# Designing a nanobody against immunity protein 53

The target is immunity protein 53 of a polymorphic toxin system from Bacteroidota, possibly just one domain of it. The binder is a 116-residue nanobody.

Target sequence: MKIFISPLAKPDWAVDKDVFIEALRTNWKEVIINKIEDESRKYSFTWSITQNDKDVLEGKLDKDGSTFVLESEDYLLLYKCSLYCREFMPSTAHIIFYDENYSFNLELNDKLSKKDFIDVL

Starting nanobody: QVQLQESGGGLVQAGGSLRLSCAASGNSISTYAVGWYRQAPGKEREFVAGILRSSTYYADSVKGRFTISRDNAKNTVYLQMNSLKPEDTAVYYCAADNLLEGLEYWGQGTQVTVSS

Predicted starting complex, target first:
Amino acid sequence: MKIFISPLAKPDWAVDKDVFIEALRTNWKEVIINKIEDESRKYSFTWSITQNDKDVLEGKLDKDGSTFVLESEDYLLLYKCSLYCREFMPSTAHIIFYDENYSFNLELNDKLSKKDFIDVL
Amino acid sequence: QVQLQESGGGLVQAGGSLRLSCAASGNSISTYAVGWYRQAPGKEREFVAGILRSSTYYADSVKGRFTISRDNAKNTVYLQMNSLKPEDTAVYYCAADNLLEGLEYWGQGTQVTVSS
């Protein structure tokens, strides 16, 4: 499952990449972070979470610092990482999550239950 | 290649109503995320309402008073504003974003002034 987490339109704020990367290392013991040096690329860095030598989640942040992309078959991990990403965006921002085909979209905030998140997937 | 034009702003007394329109040309916005934003003098731009497919989103300050809607045949998004308050005074902008390609378009804005 691949999901996107963003405001509805590009904001005047951006996620602090260095703060987010430092926090990733603190909160996930098996995380691999790859910075993307190519300025023509859409994403500024990616990360991977591994379990038992297998990649279980891949994440990306766009170069503007407003859109996260998460991909995993572990829906509980998607939920956990989605709420984690949300914490680095302003609490006053209106953030949604959605899929490539717009089959679903829903507000992402600290009141979103695990059940409600997984049920739309 | 999307151009957005807001209309329907003006001066209204508190408790009154206005309907804003955001008309798109150049390409269909039927699959775009469309939002209304507002900026009062000396304040940061803030989210008001948004629509993506059939889902609608509202800032807490406008819930129950404002309604966003879409007419795909007219390539137009509306903001119905009821029970207007002086604190709703701002320039209102519409923005359309396809989200997946990161292409966004903004209108020029329309002034809404609510007198007490």

The target site spans strands, including I96, Y98 and N105 to E107, and neighbouring loops, including L8 to P11, D64 and E100 to Y102. Numbering runs sequentially along each chain, without an antibody scheme.

All structures and binding outcomes here are computed predictions, and none comes from an assay. Each candidate mutates the baseline, the best nanobody so far.

## Candidate 1

Q: What does S55R in CDR2 do?

A: It gives a poorer predicted binder. Neither this candidate nor the starting nanobody docks reliably, so no contacts explain the result.

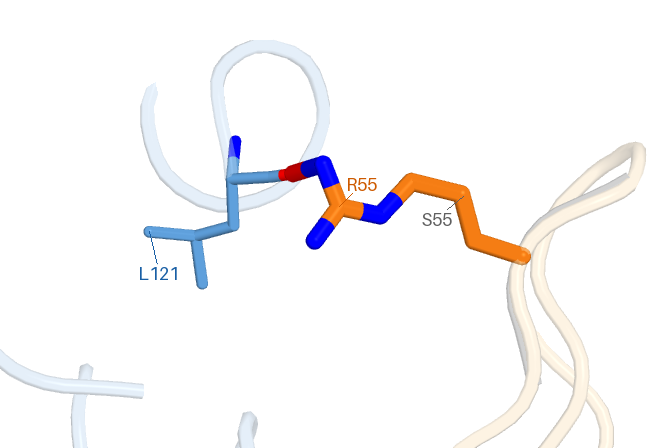
S55R near target L121, with the old side chain gray, the new one orange and target residues blue. Only one of the repeated predictions is pictured each time, with dashes for its possible hydrogen bonds; the discussion ignores those that don't recur across predictions.

## Candidate 2

Q: How do Y57L in CDR2 and L100D in CDR3 fare together?

A: The pair makes a poorer predicted binder. An aromatic ring goes and an acid replaces a hydrophobic side chain, but placement stays uncertain and their effects cannot be separated.

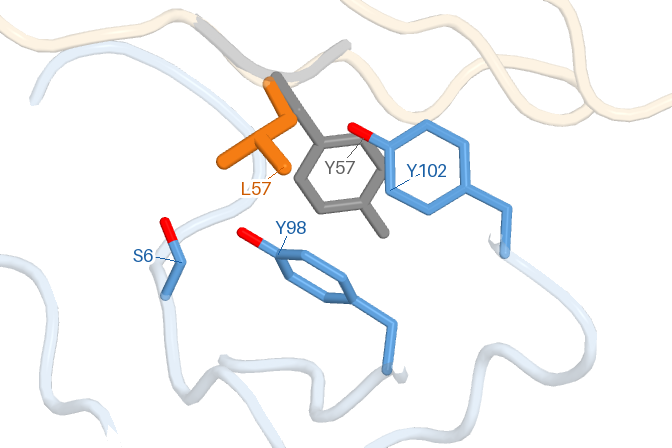
Y57L with target S6, Y98 and Y102.

## Candidate 3

Q: What about G50Y in CDR2?

A: This is a poorer predicted binder. It adds a bulky ring where there was no side chain, but no dependable pose shows why that hurts.

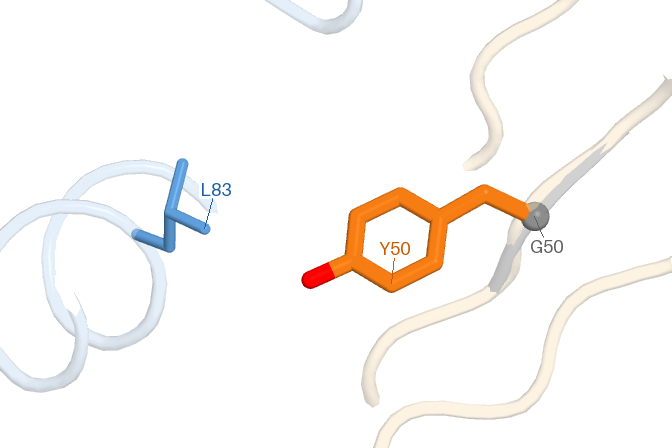
G50Y near target L83.

## Candidate 4

Q: What follows from D97Y in CDR3?

A: The candidate is a far better predicted binder and becomes the baseline. The nanobody now docks convincingly, with its Y97 against target L8, A9 and K10. A broad ring probably suits these nonpolar surfaces, including the lysine's carbon chain, better than a short acid does.

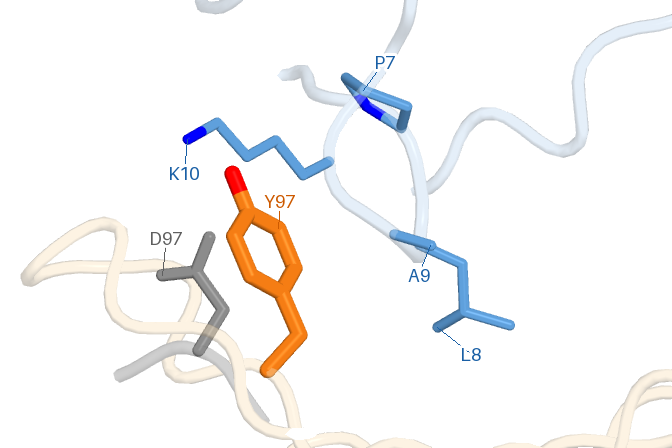
D97Y with target P7, L8, A9 and K10.

## Candidate 5

Q: How do Y57H and Y97E fare together?

A: They make a far poorer predicted binder, with no reliable placement. In the baseline, binder Y57 touches target L8, I96, L106 and E107 and hydrogen-bonds to N105 and the backbone of N105 and L106. Binder Y97 covers target L8 to K10. Either replacement could be responsible.

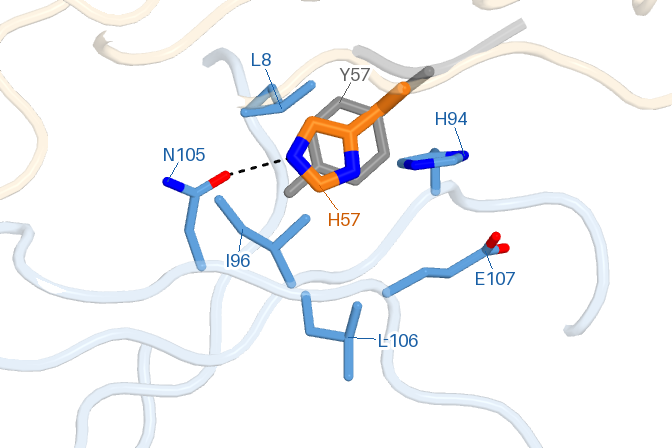
Y57H with target L8, I96, N105, L106 and E107.

## Candidate 6

Q: And Y97E alone?

A: It too is a far poorer predicted binder, so this mutation suffices to unsettle the docking. Glutamate could in principle pair with target K10, but apparently cannot replace the ring lying along L8 to K10.

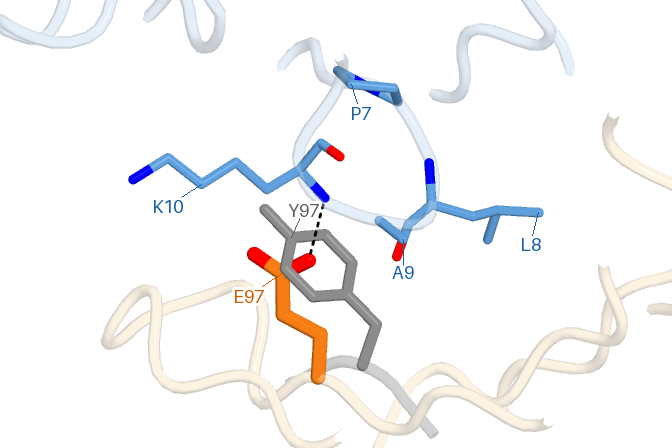
Y97E with target P7, L8, A9 and K10.

## Candidate 7

Q: What do L52V in CDR2 and L100N do?

A: The result is a far poorer predicted binder, whose position is uncertain. In the baseline, binder L52 rests against target Y102 and N105, with a backbone hydrogen bond to N105. Binder L100 meets target F4, Y98, E100 and Y102. Shortening one leucine and making the other polar plausibly weakens this largely aromatic contact, though neither change is isolated.

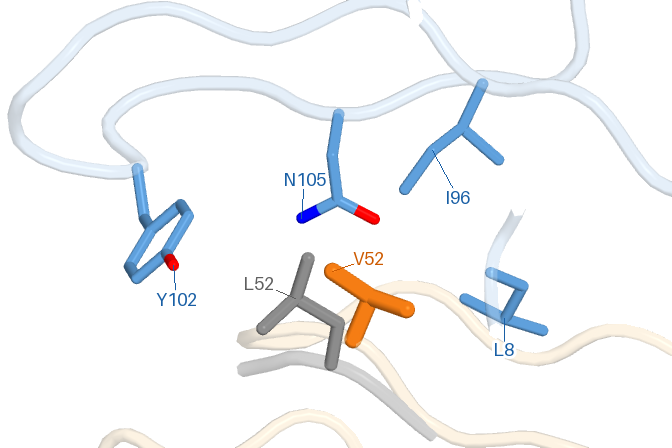
L52V with target L8, I96, Y102 and N105.

## Candidate 8

Q: What about S55P with N98D in CDR3?

A: This is a far poorer predicted binder, lacking a dependable pose. Binder S55 hydrogen-bonds to target N105, including its backbone, whereas binder N98 only grazes target Y102. Proline cannot donate hydrogen bonds and restricts the loop, making it a suspect, but the added acid may also matter.

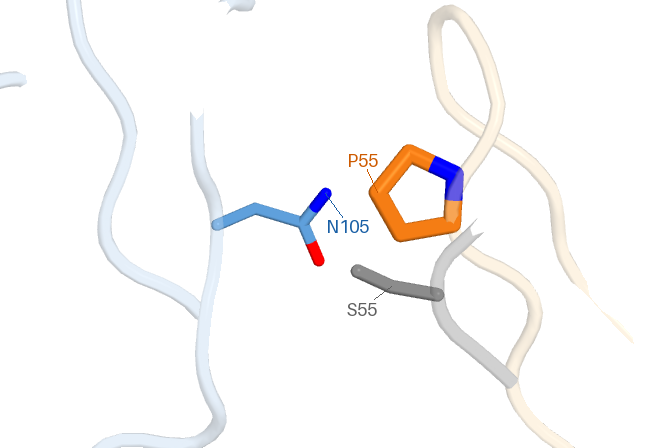
S55P with target N105.

## Candidate 9

Q: What does G102K in CDR3 do?

A: It yields a better predicted binder, the new baseline. The glycine has no consistent target contact, while the lysine forms salt bridges with target D62 and D64 and hydrogen bonds with S66 and T67. Its reach and positive charge appear well matched to this acidic, polar patch.

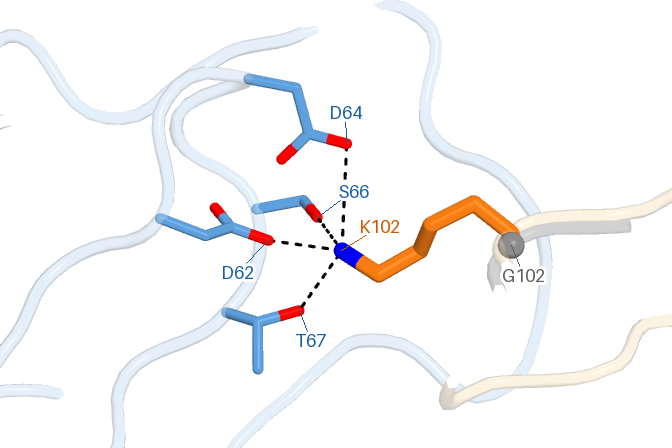
G102K with target D62, D64, S66 and T67.

## Candidate 10

Q: How does T31W in CDR1 fare?

A: It is a comparable predicted binder, and the baseline stays. Threonine only brushes target Y102, while tryptophan lies against it. The extra contact brings no evident benefit.

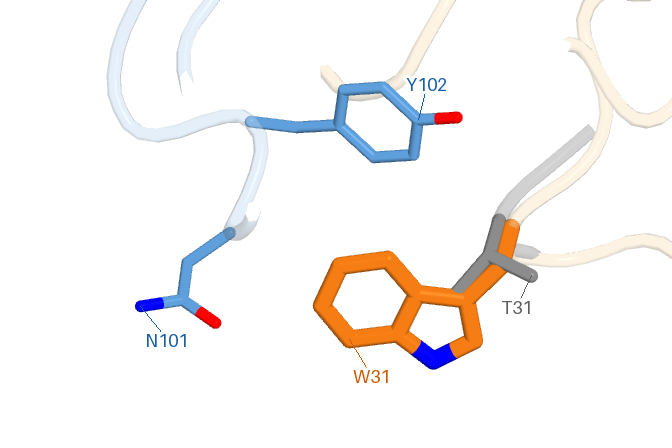
T31W with target N101 and Y102.

## Candidate 11

Q: What follows from Y97D with E104D in CDR3?

A: They give a poorer predicted binder. Binder D97 touches only A9 of the target's L8 to K10 stretch. Binder E104 lies along target K10 and hydrogen-bonds to its backbone, but the shorter D104 hardly reaches it. Binder A33 and Y57 also lose target L8, although binder L99 gains it. Both mutations loosen the hold on this loop, so both may contribute.

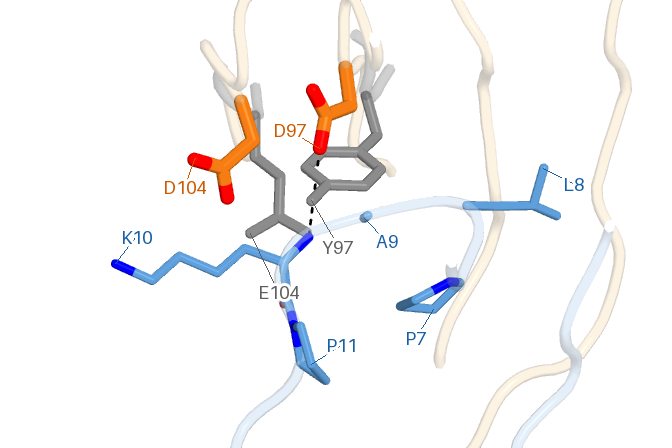
Y97D and E104D with target P7 to P11.

## Candidate 12

Q: How do S55Y and Y57N fare together?

A: The candidate is a far poorer predicted binder. Binder Y55 touches target I96 and N105 but loses the serine's hydrogen bonds to N105. Binder N57 gives up the tyrosine's contacts with target L8, I96 and N105 to E107. Both new residues hydrogen-bond to target H94, which apparently fails to compensate. Their separate effects are unknown.

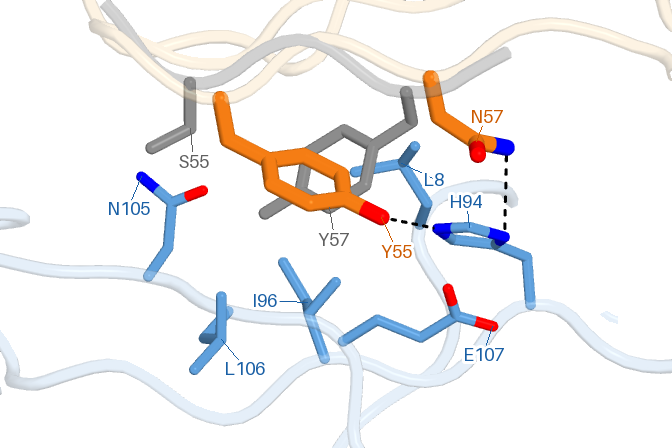
S55Y and Y57N with target L8, H94, I96 and N105 to E107.

## Candidate 13

Q: What does Y97R do?

A: It makes a poorer predicted binder. Arginine still lies against target A9 and K10 and adds hydrogen bonds to the backbone of P7 and A9. However, it loses target L8, as does binder A33. Since both acids and a base fall short here, the ring's coverage probably matters more than charge.

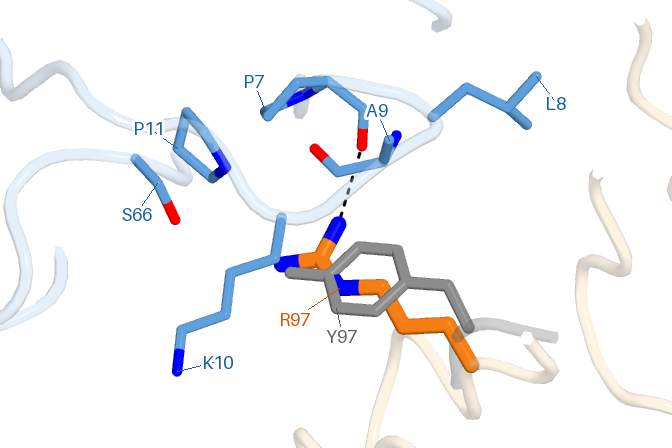
Y97R with target P7 to P11 and S66.

## Candidate 14

Q: What about Y57T?

A: This is a far poorer predicted binder. Threonine touches and hydrogen-bonds to target H94, abandoning L8, I96 and N105 to E107. Binder L52 and S55 also lose hydrogen bonds to target N105. The tyrosine seems to hold CDR2 against this strand in a way that small polar residues cannot.

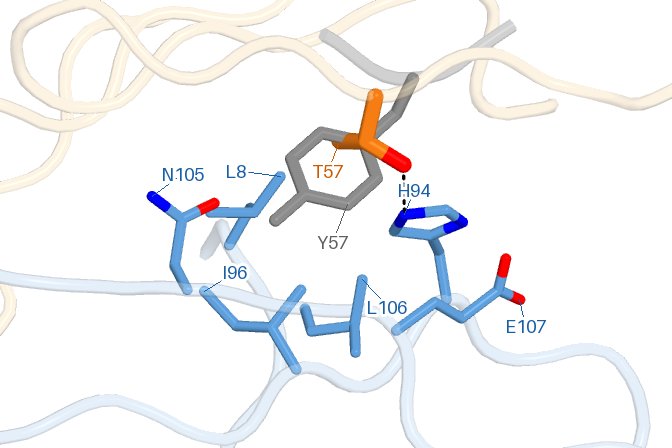
Y57T with target L8, H94, I96 and N105 to E107.

## Candidate 15

Q: What do A33V in CDR1 and S55R do together?

A: They produce a better predicted binder, which becomes the baseline. Binder V33 keeps alanine's contact with target L8, offering more nonpolar surface. Binder R55 retains the hydrogen bond to target N105's backbone, trading the other bonding to N105 for packing against N105 and L106. Binder T31 settles against target Y102, while binder Y57 loses its bond to N105's backbone.

Neither mutation can take sole credit. S55R alone was unfavorable in the unreliably docked starting nanobody, so its effect may depend on context.

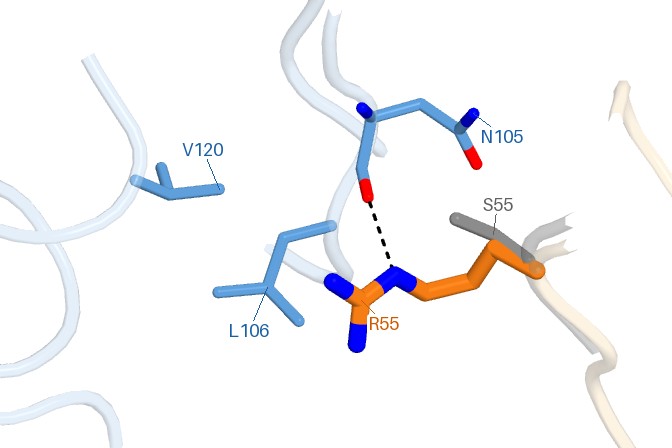
S55R with target N105, L106 and V120.

## Candidate 16

Q: How does L52K fare?

A: It is a far poorer predicted binder, with no trustworthy placement. The leucine fits against target Y102 and N105, where a charged lysine may be costly to bury. Together with the L52V candidate, this suggests that leucine's shape and nonpolar character both matter.

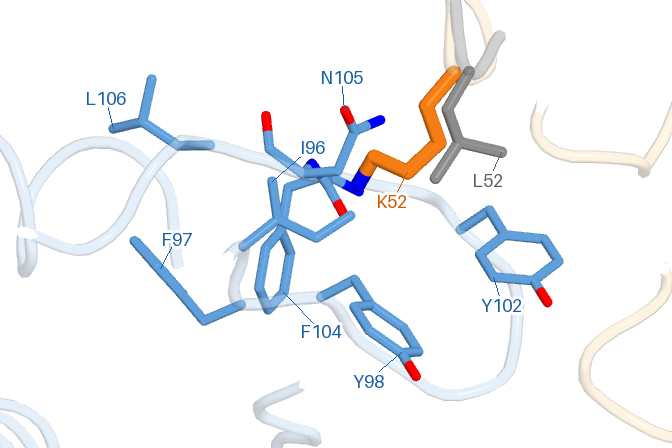
L52K with target I96, Y98, Y102, F104 and N105.

## What this target wants

The best design overall is candidate 15, carrying A33V, S55R, D97Y and G102K. It is a far better predicted binder than the start, with a confidently modelled interface.

Final nanobody: QVQLQESGGGLVQAGGSLRLSCAASGNSISTYVVGWYRQAPGKEREFVAGILRSRTYYADSVKGRFTISRDNAKNTVYLQMNSLKPEDTAVYYCAAYNLLEKLEYWGQGTQVTVSS

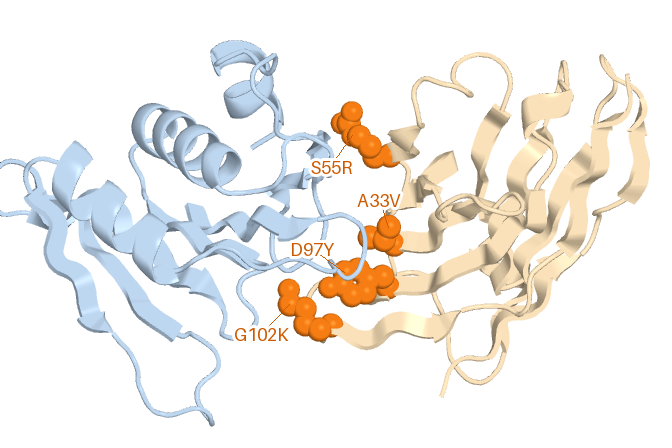
The final complex, with the target pale blue, the binder pale orange and side chains that differ from the start as orange spheres.

The predictions favor tyrosine at binder 97, along target L8 to K10, and at binder 57, bridging target L8 and the strands around I96 and N105. Binder V33 and framework F47 add nonpolar contact with target L8. Leucine is favored at binder 52, against target Y102 and N105, and, less certainly, at binder 100, beside target F4 and Y102.

Among polar contacts, the predictions favor lysine at binder 102, facing target D62, S66 and T67. Evidence from paired mutations supports glutamate at binder 104, reaching target K10, and serine or arginine at binder 55, bonding to target N105's backbone.

They argue against charged residues at binder 97, small polar ones at 57 and lysine at 52. Extra bulk at binder 31 offers no predicted gain, and new hydrogen bonds do not appear to repay the loss of either key tyrosine.